Side-chain replacements in a minibinder against a DUF2268 protein

The target was a bacterial protein containing a DUF2268 domain. Its binding site consisted of a strand near the amino terminus, an adjoining helix, and a neighbouring patch of nonpolar side chains bordered by polar ones.

Target sequence: MEYAYSIRSIDKFKEYNLFLETHKSKIAAYIDFIQNSYSVKDLPEYIVFADFDMATRVHSSISIPAYTNEIRMVIAPELNIWKSIYLKQLEVYELKAVENIQSYYSNDINENSILQIIGHELMHQSELFLDDFEDEKKLTEGIWFEEGMVEYISKKFFLTTEEFEKEKQINTSLVKLFEEKYGISSIESFGQETYDENYTSIFYNYWRSFLAIDILVQKFHIVSKVFEHYHNWNKAGRTMPLSKWFQIE

Starting binder, 91 residues: GKYGILVAFFKPTKDELILAFEIDDDEEEVDELKEFVKEKDPDASYKYLDDDDIIDLLGLEDEDDVEKLFGSGEKKLSDENFLKLLKKAKS

Backbone model:
Amino acid sequence: MEYAYSIRSIDKFKEYNLFLETHKSKIAAYIDFIQNSYSVKDLPEYIVFADFDMATRVHSSISIPAYTNEIRMVIAPELNIWKSIYLKQLEVYELKAVENIQSYYSNDINENSILQIIGHELMHQSELFLDDFEDEKKLTEGIWFEEGMVEYISKKFFLTTEEFEKEKQINTSLVKLFEEKYGISSIESFGQETYDENYTSIFYNYWRSFLAIDILVQKFHIVSKVFEHYHNWNKAGRTMPLSKWFQIE
Amino acid sequence: GKYGILVAFFKPTKDELILAFEIDDDEEEVDELKEFVKEKDPDASYKYLDDDDIIDLLGLEDEDDVEKLFGSGEKKLSDENFLKLLKKAKS
Repeated sequence: MEYAYSIRSIDKFKEYNLFLETHKSKIAAYIDFIQNSYSVKDLPEYIVFADFDMATRVHSSISIPAYTNEIRMVIAPELNIWKSIYLKQLEVYELKAVENIQSYYSNDINENSILQIIGHELMHQSELFLDDFEDEKKLTEGIWFEEGMVEYISKKFFLTTEEFEKEKQINTSLVKLFEEKYGISSIESFGQETYDENYTSIFYNYWRSFLAIDILVQKFHIVSKVFEHYHNWNKAGRTMPLSKWFQIE
Repeated sequence: GKYGILVAFFKPTKDELILAFEIDDDEEEVDELKEFVKEKDPDASYKYLDDDDIIDLLGLEDEDDVEKLFGSGEKKLSDENFLKLLKKAKS
């Protein structure tokens, strides 16, 4: 795996080069961790640090500046970009209802949140996940489980204990706000078609998936036991939805 | 707006690659980038690809395709074409 810069100005190159120099050893430590603990054997050939336009228009047509396949992971390593993305999700709510969340995203997140996104994308390469959501020949189940597990594992690694607990509190509040405004749906409704919806709906599914895994890790005490129970669901013939198997719905 | 697209490839000895795109053909910015890379790695290699080089390398029809790919986003940079650009940087 190699690093690349996809940039349009020297100021962006200098910024992204500093980001890599600052965090390269943490990224390497995370890679070693997921390879040894979670059966991650294949990595993307490149991690590409790209500006917003390059990430969302040139490398991909996805409006979020993070993208991964077997060849490249593309990410915009700019904290202000991510702050703006998170703050935009709050525009549907009354200001008084989201004041503390706005303050959190504006003032309290740091570059650990970007490292966590990198870790999220790399963790998808785990052979412990049984479904390929791009394979239309297979009925895929439990997108929420994979997205929640990669979010949990990467947050647990890159965030401090205090930062992790704050993310749980903030995501809990965001799930409640969304459900009050738009209604409650099964976590099993998280599917490939969710990615064609607005960003608020996409983020809602990420928040609730992460929180569901946090409940499961508390119940089973360690992440490896959560994976073991998931594999038992598959070995038993998937006789019920994964969420019912875990007794979270 | 209109784009002048300049693709520059740098191969730092530390397993780092650069895909630098110049809008408006600003040679001063390209020279500054080269100087910054040389300060970090005096042995870094550099290849400059103009629009014609990109057209030939990626099998595009003309400059409108370069614009669609790197400007408007009407076409996205495929895995195959991404790898061609990086392989050219390493050659």

All structures and binding outcomes described here were predicted by computer, not measured. In the starting model, the binder's second strand paired with the target strand from Tyr3 to Ile7, and its first helix lay against target Ile10 and Phe13. A binder loop met target Val58, while the fourth helix covered target Tyr46 and Ile71. Each design was built from, and compared with, the best one so far, called the baseline.

For Phe9Tyr, the computed result was tighter binding, and this design became the baseline. Neither ring, on the binder's first strand, touched the target steadily. Elsewhere, binder Thr13 gained a hydrogen bond to target Lys24, and binder Glu16 lost those to target Tyr5 and Asn17. These changes did not readily explain the gain.

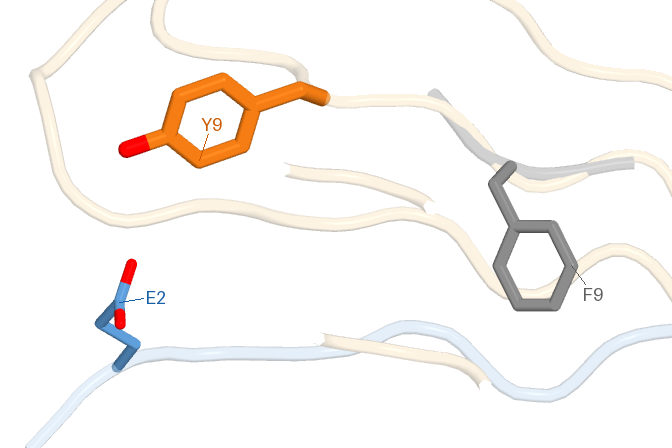
Phe9Tyr and target Glu2, with the old binder laid onto the new pose, the old side chain gray, the new one orange and the target blue. In every panel, a dashed line is a polar contact in that particular model; the text follows the consensus of the predictions, so the two can differ.

Leu86Ile was predicted to preserve affinity, and the baseline stood. Both side chains rested against target Tyr46 from the fourth helix, suggesting that either aliphatic shape could serve there.

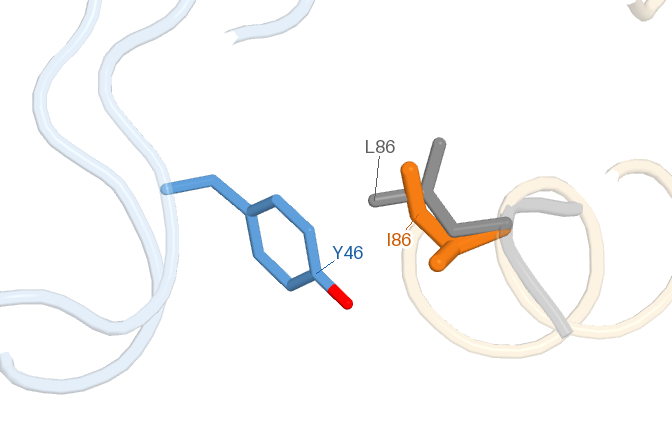
Leu86Ile beside target Tyr46.

The binder was next changed by Pro12Lys + Glu29Leu. Enhanced binding followed in the model, and both replacements were kept. Loop position 12 made no lasting target contact before or after. In the first helix, Leu29 still met target Ser9 and Ile10, exchanging a hydrogen bond to the Ile10 backbone for packing against Arg8. Binder Glu16 also regained its bond to target Tyr5 and formed a salt bridge with Lys24. Leucine may have suited the nonpolar Ile10, but neither replacement was tested alone.

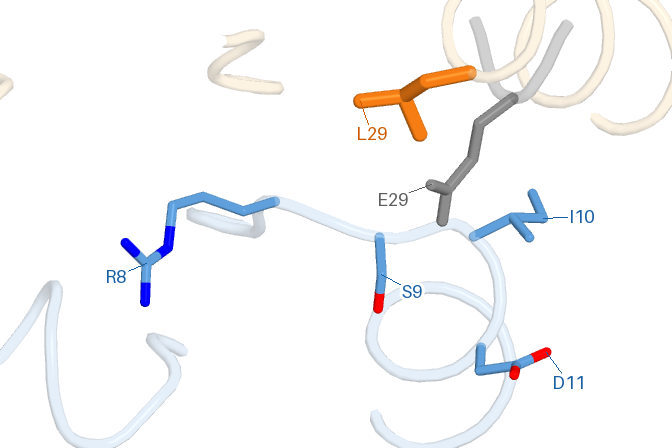
Glu29Leu with target Arg8, Ser9, Ile10 and Asp11.

The Asp15Asn + Leu77Asp design was expected to bind far less tightly than the baseline and was discarded. In the second strand, Asp15 had formed a salt bridge with target Lys24 and a backbone bond with Tyr3; Asn15 merely lay against Tyr5. In the loop, Leu77 had engaged target Val58 and Arg72, whereas Asp77 held neither, and the whole binder shifted. Placing a charge beside valine was a plausible cost, though either replacement could have contributed.

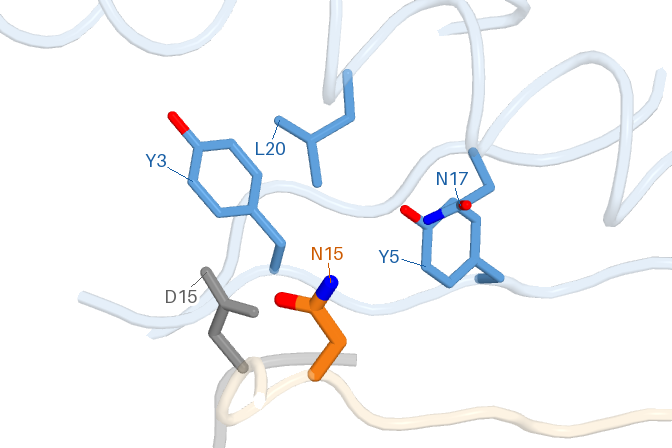
Asp15Asn with target Tyr3, Tyr5, Asn17 and Leu20, the old binder laid onto the new pose.

In silico, the affinity of Tyr3Ile was on par with the baseline, which was retained. This position on the binder's first strand had no persistent target contact with either side chain.

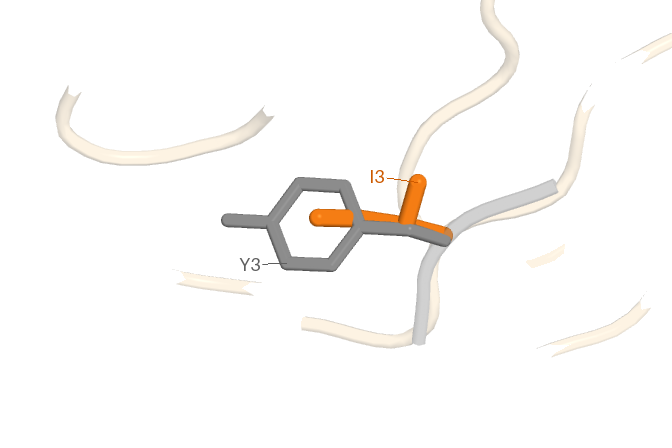
Binder Tyr3Ile, with no target residue close enough to draw.

Calculation for Glu16Ala gave tighter binding, making it the new baseline. Glu16, in the second strand, had reached target Tyr5, Leu20 and Lys24. Ala16 instead sat against target Ala4 and formed backbone hydrogen bonds with Tyr3 and Tyr5, while binder Ile18 gained one to Tyr5. In the starting model, binder Leu17 had paired with Tyr3 and Tyr5, so the strands were now aligned differently by one residue. Removing the charged side chain may have favored this alignment, which faced position 16 toward a nonpolar surface.

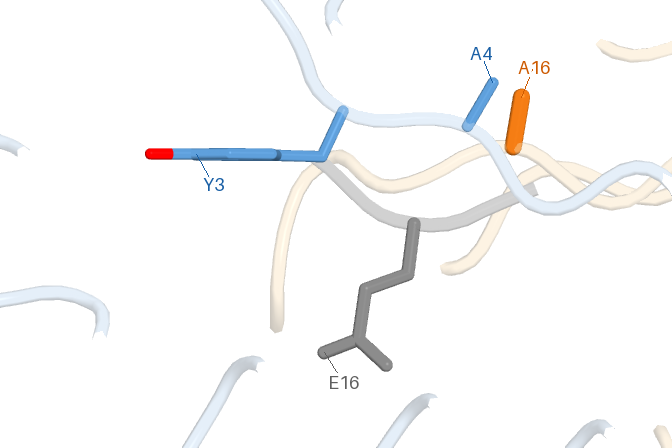
Glu16Ala with target Tyr3 and Ala4, the old binder laid onto the new pose.

Leu19Met + Leu86Trp was predicted to lower affinity and was not kept. Met19, in the second strand, covered the same target stretch as leucine, Ile7 to Ile10. Trp86 spread beyond target Tyr46 to Glu2, Tyr3 and Ala4, but binder Ala16 lost its packing with Ala4 and binder Lys90 its hydrogen bond to Tyr46. The large ring may have crowded its neighbours, although its effect was not isolated.

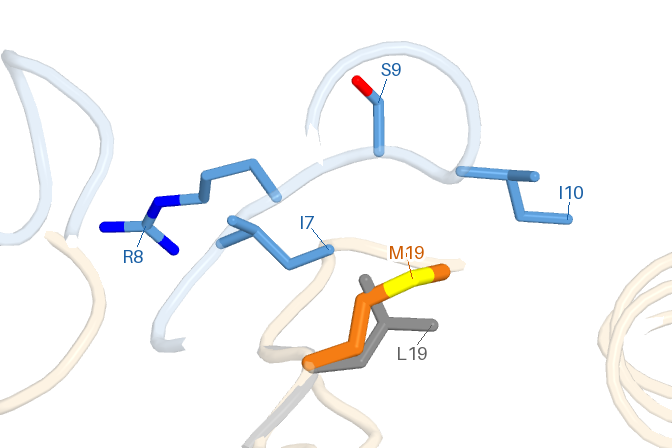
Leu19Met with target Ile7, Arg8, Ser9 and Ile10.

The next replacement was Ser78Trp. Modelled binding was severely impaired, so serine stayed. The backbone of Ser78 had bonded to target Arg72; tryptophan gave this up for contacts with target Met54, Val58 and His59. Nearby, binder Lys76 lost its bond to the target Arg57 backbone. Accommodating the ring probably disturbed the loop more than the added contacts could repay.

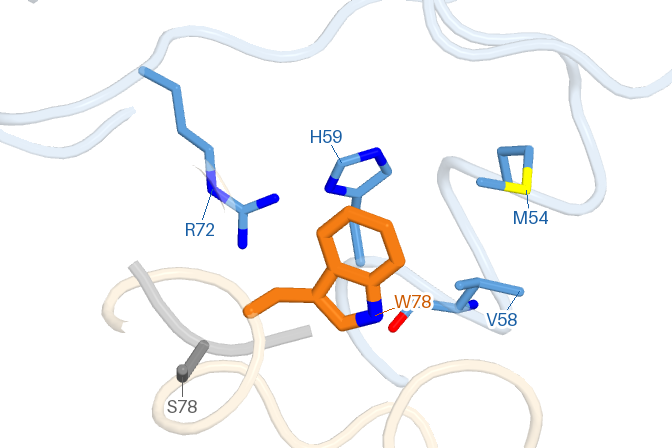
Ser78Trp with target Met54, Val58, His59 and Arg72.

The Ala16Phe design was expected to bind about as tightly as the baseline, and alanine was retained. Phenylalanine preserved the strand pairing and added packing against target Glu2 and Tyr46, but binder Lys90 lost its polar bonds to those same residues. Gain and loss may have cancelled.

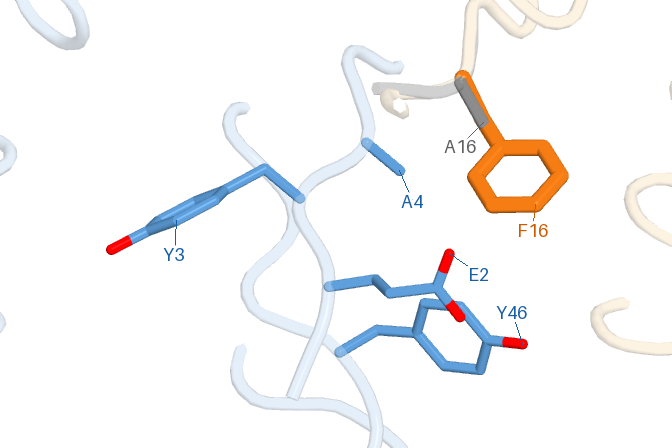
Ala16Phe with target Glu2, Tyr3, Ala4 and Tyr46.

For Lys40Glu + Ser78Asp, computed affinity was level with the baseline, and neither was adopted. In the first helix, Glu40 stayed against target Phe13 but lacked lysine's hydrogen bond to Asn17. Asp78 kept the backbone bond to target Arg72, suggesting that the loop could accept a small polar residue other than serine.

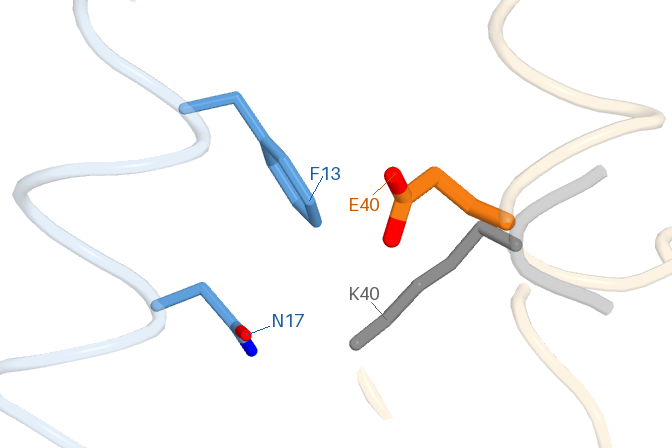
Lys40Glu with target Phe13 and Asn17.

With Ile18Tyr + Leu77Ala, the calculation gave much weaker binding, and the pair was dropped. Tyr18 kept the second strand's backbone bonds to target Tyr5 and Ile7 and also reached Met54. Ala77 still met target Val58, but binder positions 77 and 78 both lost their bonds to target Arg72. Leucine's bulk may have helped seat the loop, though the tyrosine could also have been responsible.

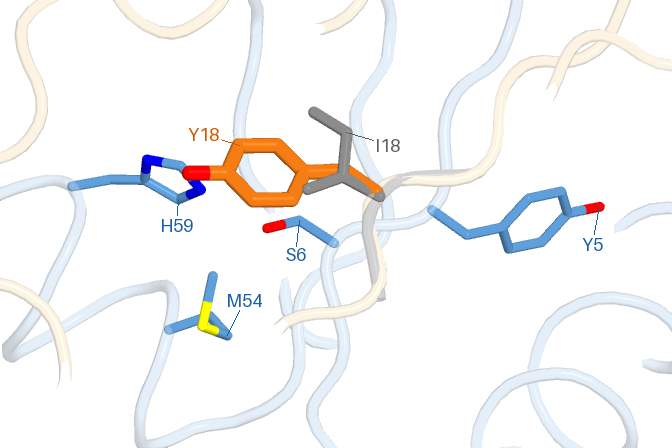
Ile18Tyr with target Tyr5, Ser6, Met54 and His59.

Lys76Tyr was modelled as affinity-preserving, leaving the baseline unchanged. Like lysine, tyrosine lay along target Arg57, Ser60 and Ser61, but it made no hydrogen bond to the Arg57 backbone. That bond appeared dispensable when this loop position kept its packing.

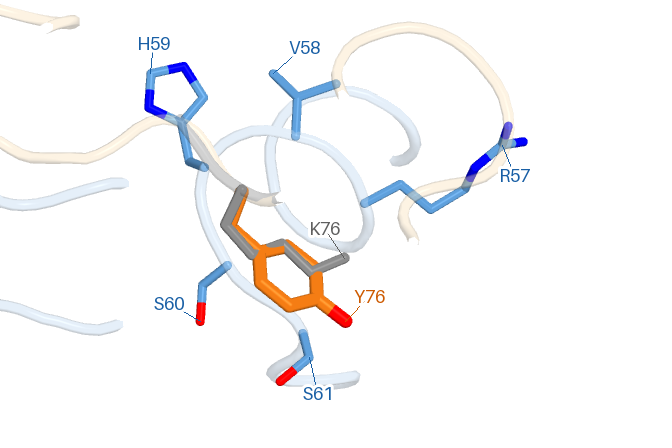
Lys76Tyr with the target segment from Arg57 to Ser61.

The binder was then changed by Asp15Trp + Ala16Ile. Predicted binding was impaired, and the design was set aside. Asp15 had rested on target Tyr5, near the like charge of Glu21. Tryptophan removed that repulsion and extended over target Phe13, Asn17, Leu20 and Glu21, while Ile16 kept the strand pairing and added target Tyr46. However, binder Lys76 and Leu83 lost contacts, so the added bulk may have compromised the fit elsewhere.

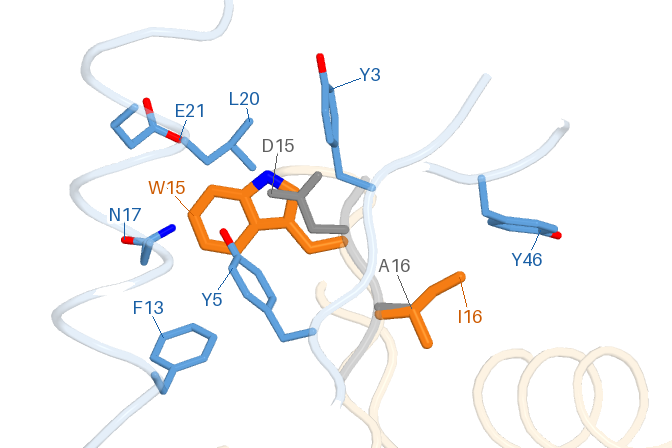
Asp15Trp + Ala16Ile with target Tyr3, Tyr5, Phe13, Asn17, Leu20, Glu21 and Tyr46.

The Phe70Asp design was expected to bind less tightly than the baseline and was rejected. This third-helix position kept its backbone bond to target Arg8 but no longer covered Val58, and binder Ala20 lost contact with target Met54. A short, charged side chain was presumably a poor substitute for a ring on this nonpolar surface.

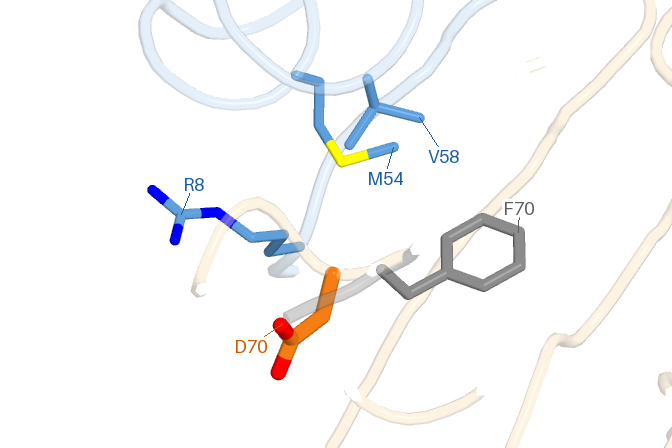
Phe70Asp with target Arg8, Met54 and Val58.

In silico, the affinity of Leu86Phe declined relative to the baseline, so leucine remained. The ring kept the contact with target Tyr46 and added Ala4, which did not itself explain the decline. Taken with the isoleucine and tryptophan designs, the result suggested a space better suited to a medium aliphatic side chain.

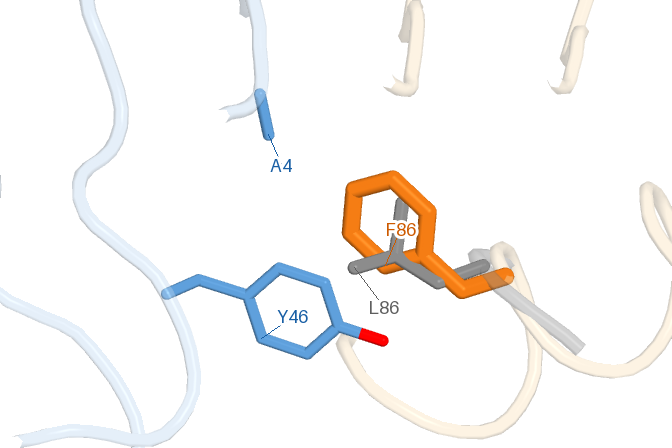
Leu86Phe with target Ala4 and Tyr46.

The best design overall carried Phe9Tyr + Pro12Lys + Glu16Ala + Glu29Leu. It had a confidently modelled interface and was predicted to bind far better than the starting binder.

Final sequence: GKYGILVAYFKKTKDALILAFEIDDDEELVDELKEFVKEKDPDASYKYLDDDDIIDLLGLEDEDDVEKLFGSGEKKLSDENFLKLLKKAKS

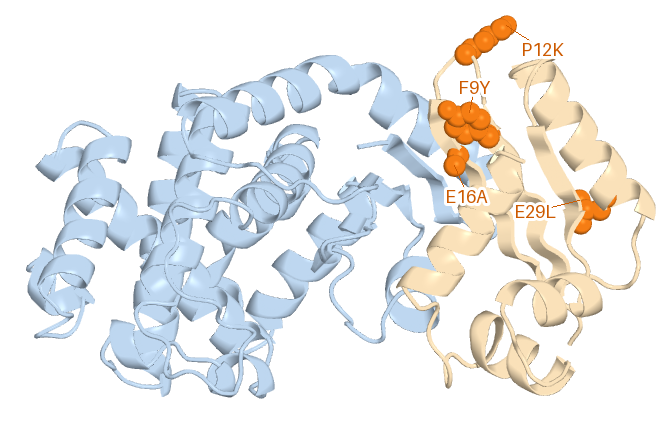
The final complex, with the target pale blue, the binder pale orange and the side chains that differ from the start as orange spheres.

The predictions favored a binder that paired with target Tyr3, Tyr5 and Ile7 through the backbone of positions 16, 18 and 20. At position 16, alanine was preferred to glutamate, and phenylalanine brought no further gain. Nonpolar side chains surrounded this pairing: binder Leu33 and Phe36 on target Ile10, Phe70 and Leu77 on target Val58, and Phe82, Leu83 and Leu86 on target Tyr46. Binder Asp79 and Lys90 supplied salt bridges to target Arg72 and Glu2, although neither was varied.

The models also favored leucine or isoleucine at binder position 86, and leucine at 77 followed by a small polar residue at 78, with both backbones bonded to target Arg72. They argued against aromatic rings at 86, tryptophan at 78, aspartate at 70 and, on evidence from paired replacements only, a small or charged residue at 77. Larger side chains often touched more of this target without improving predicted binding.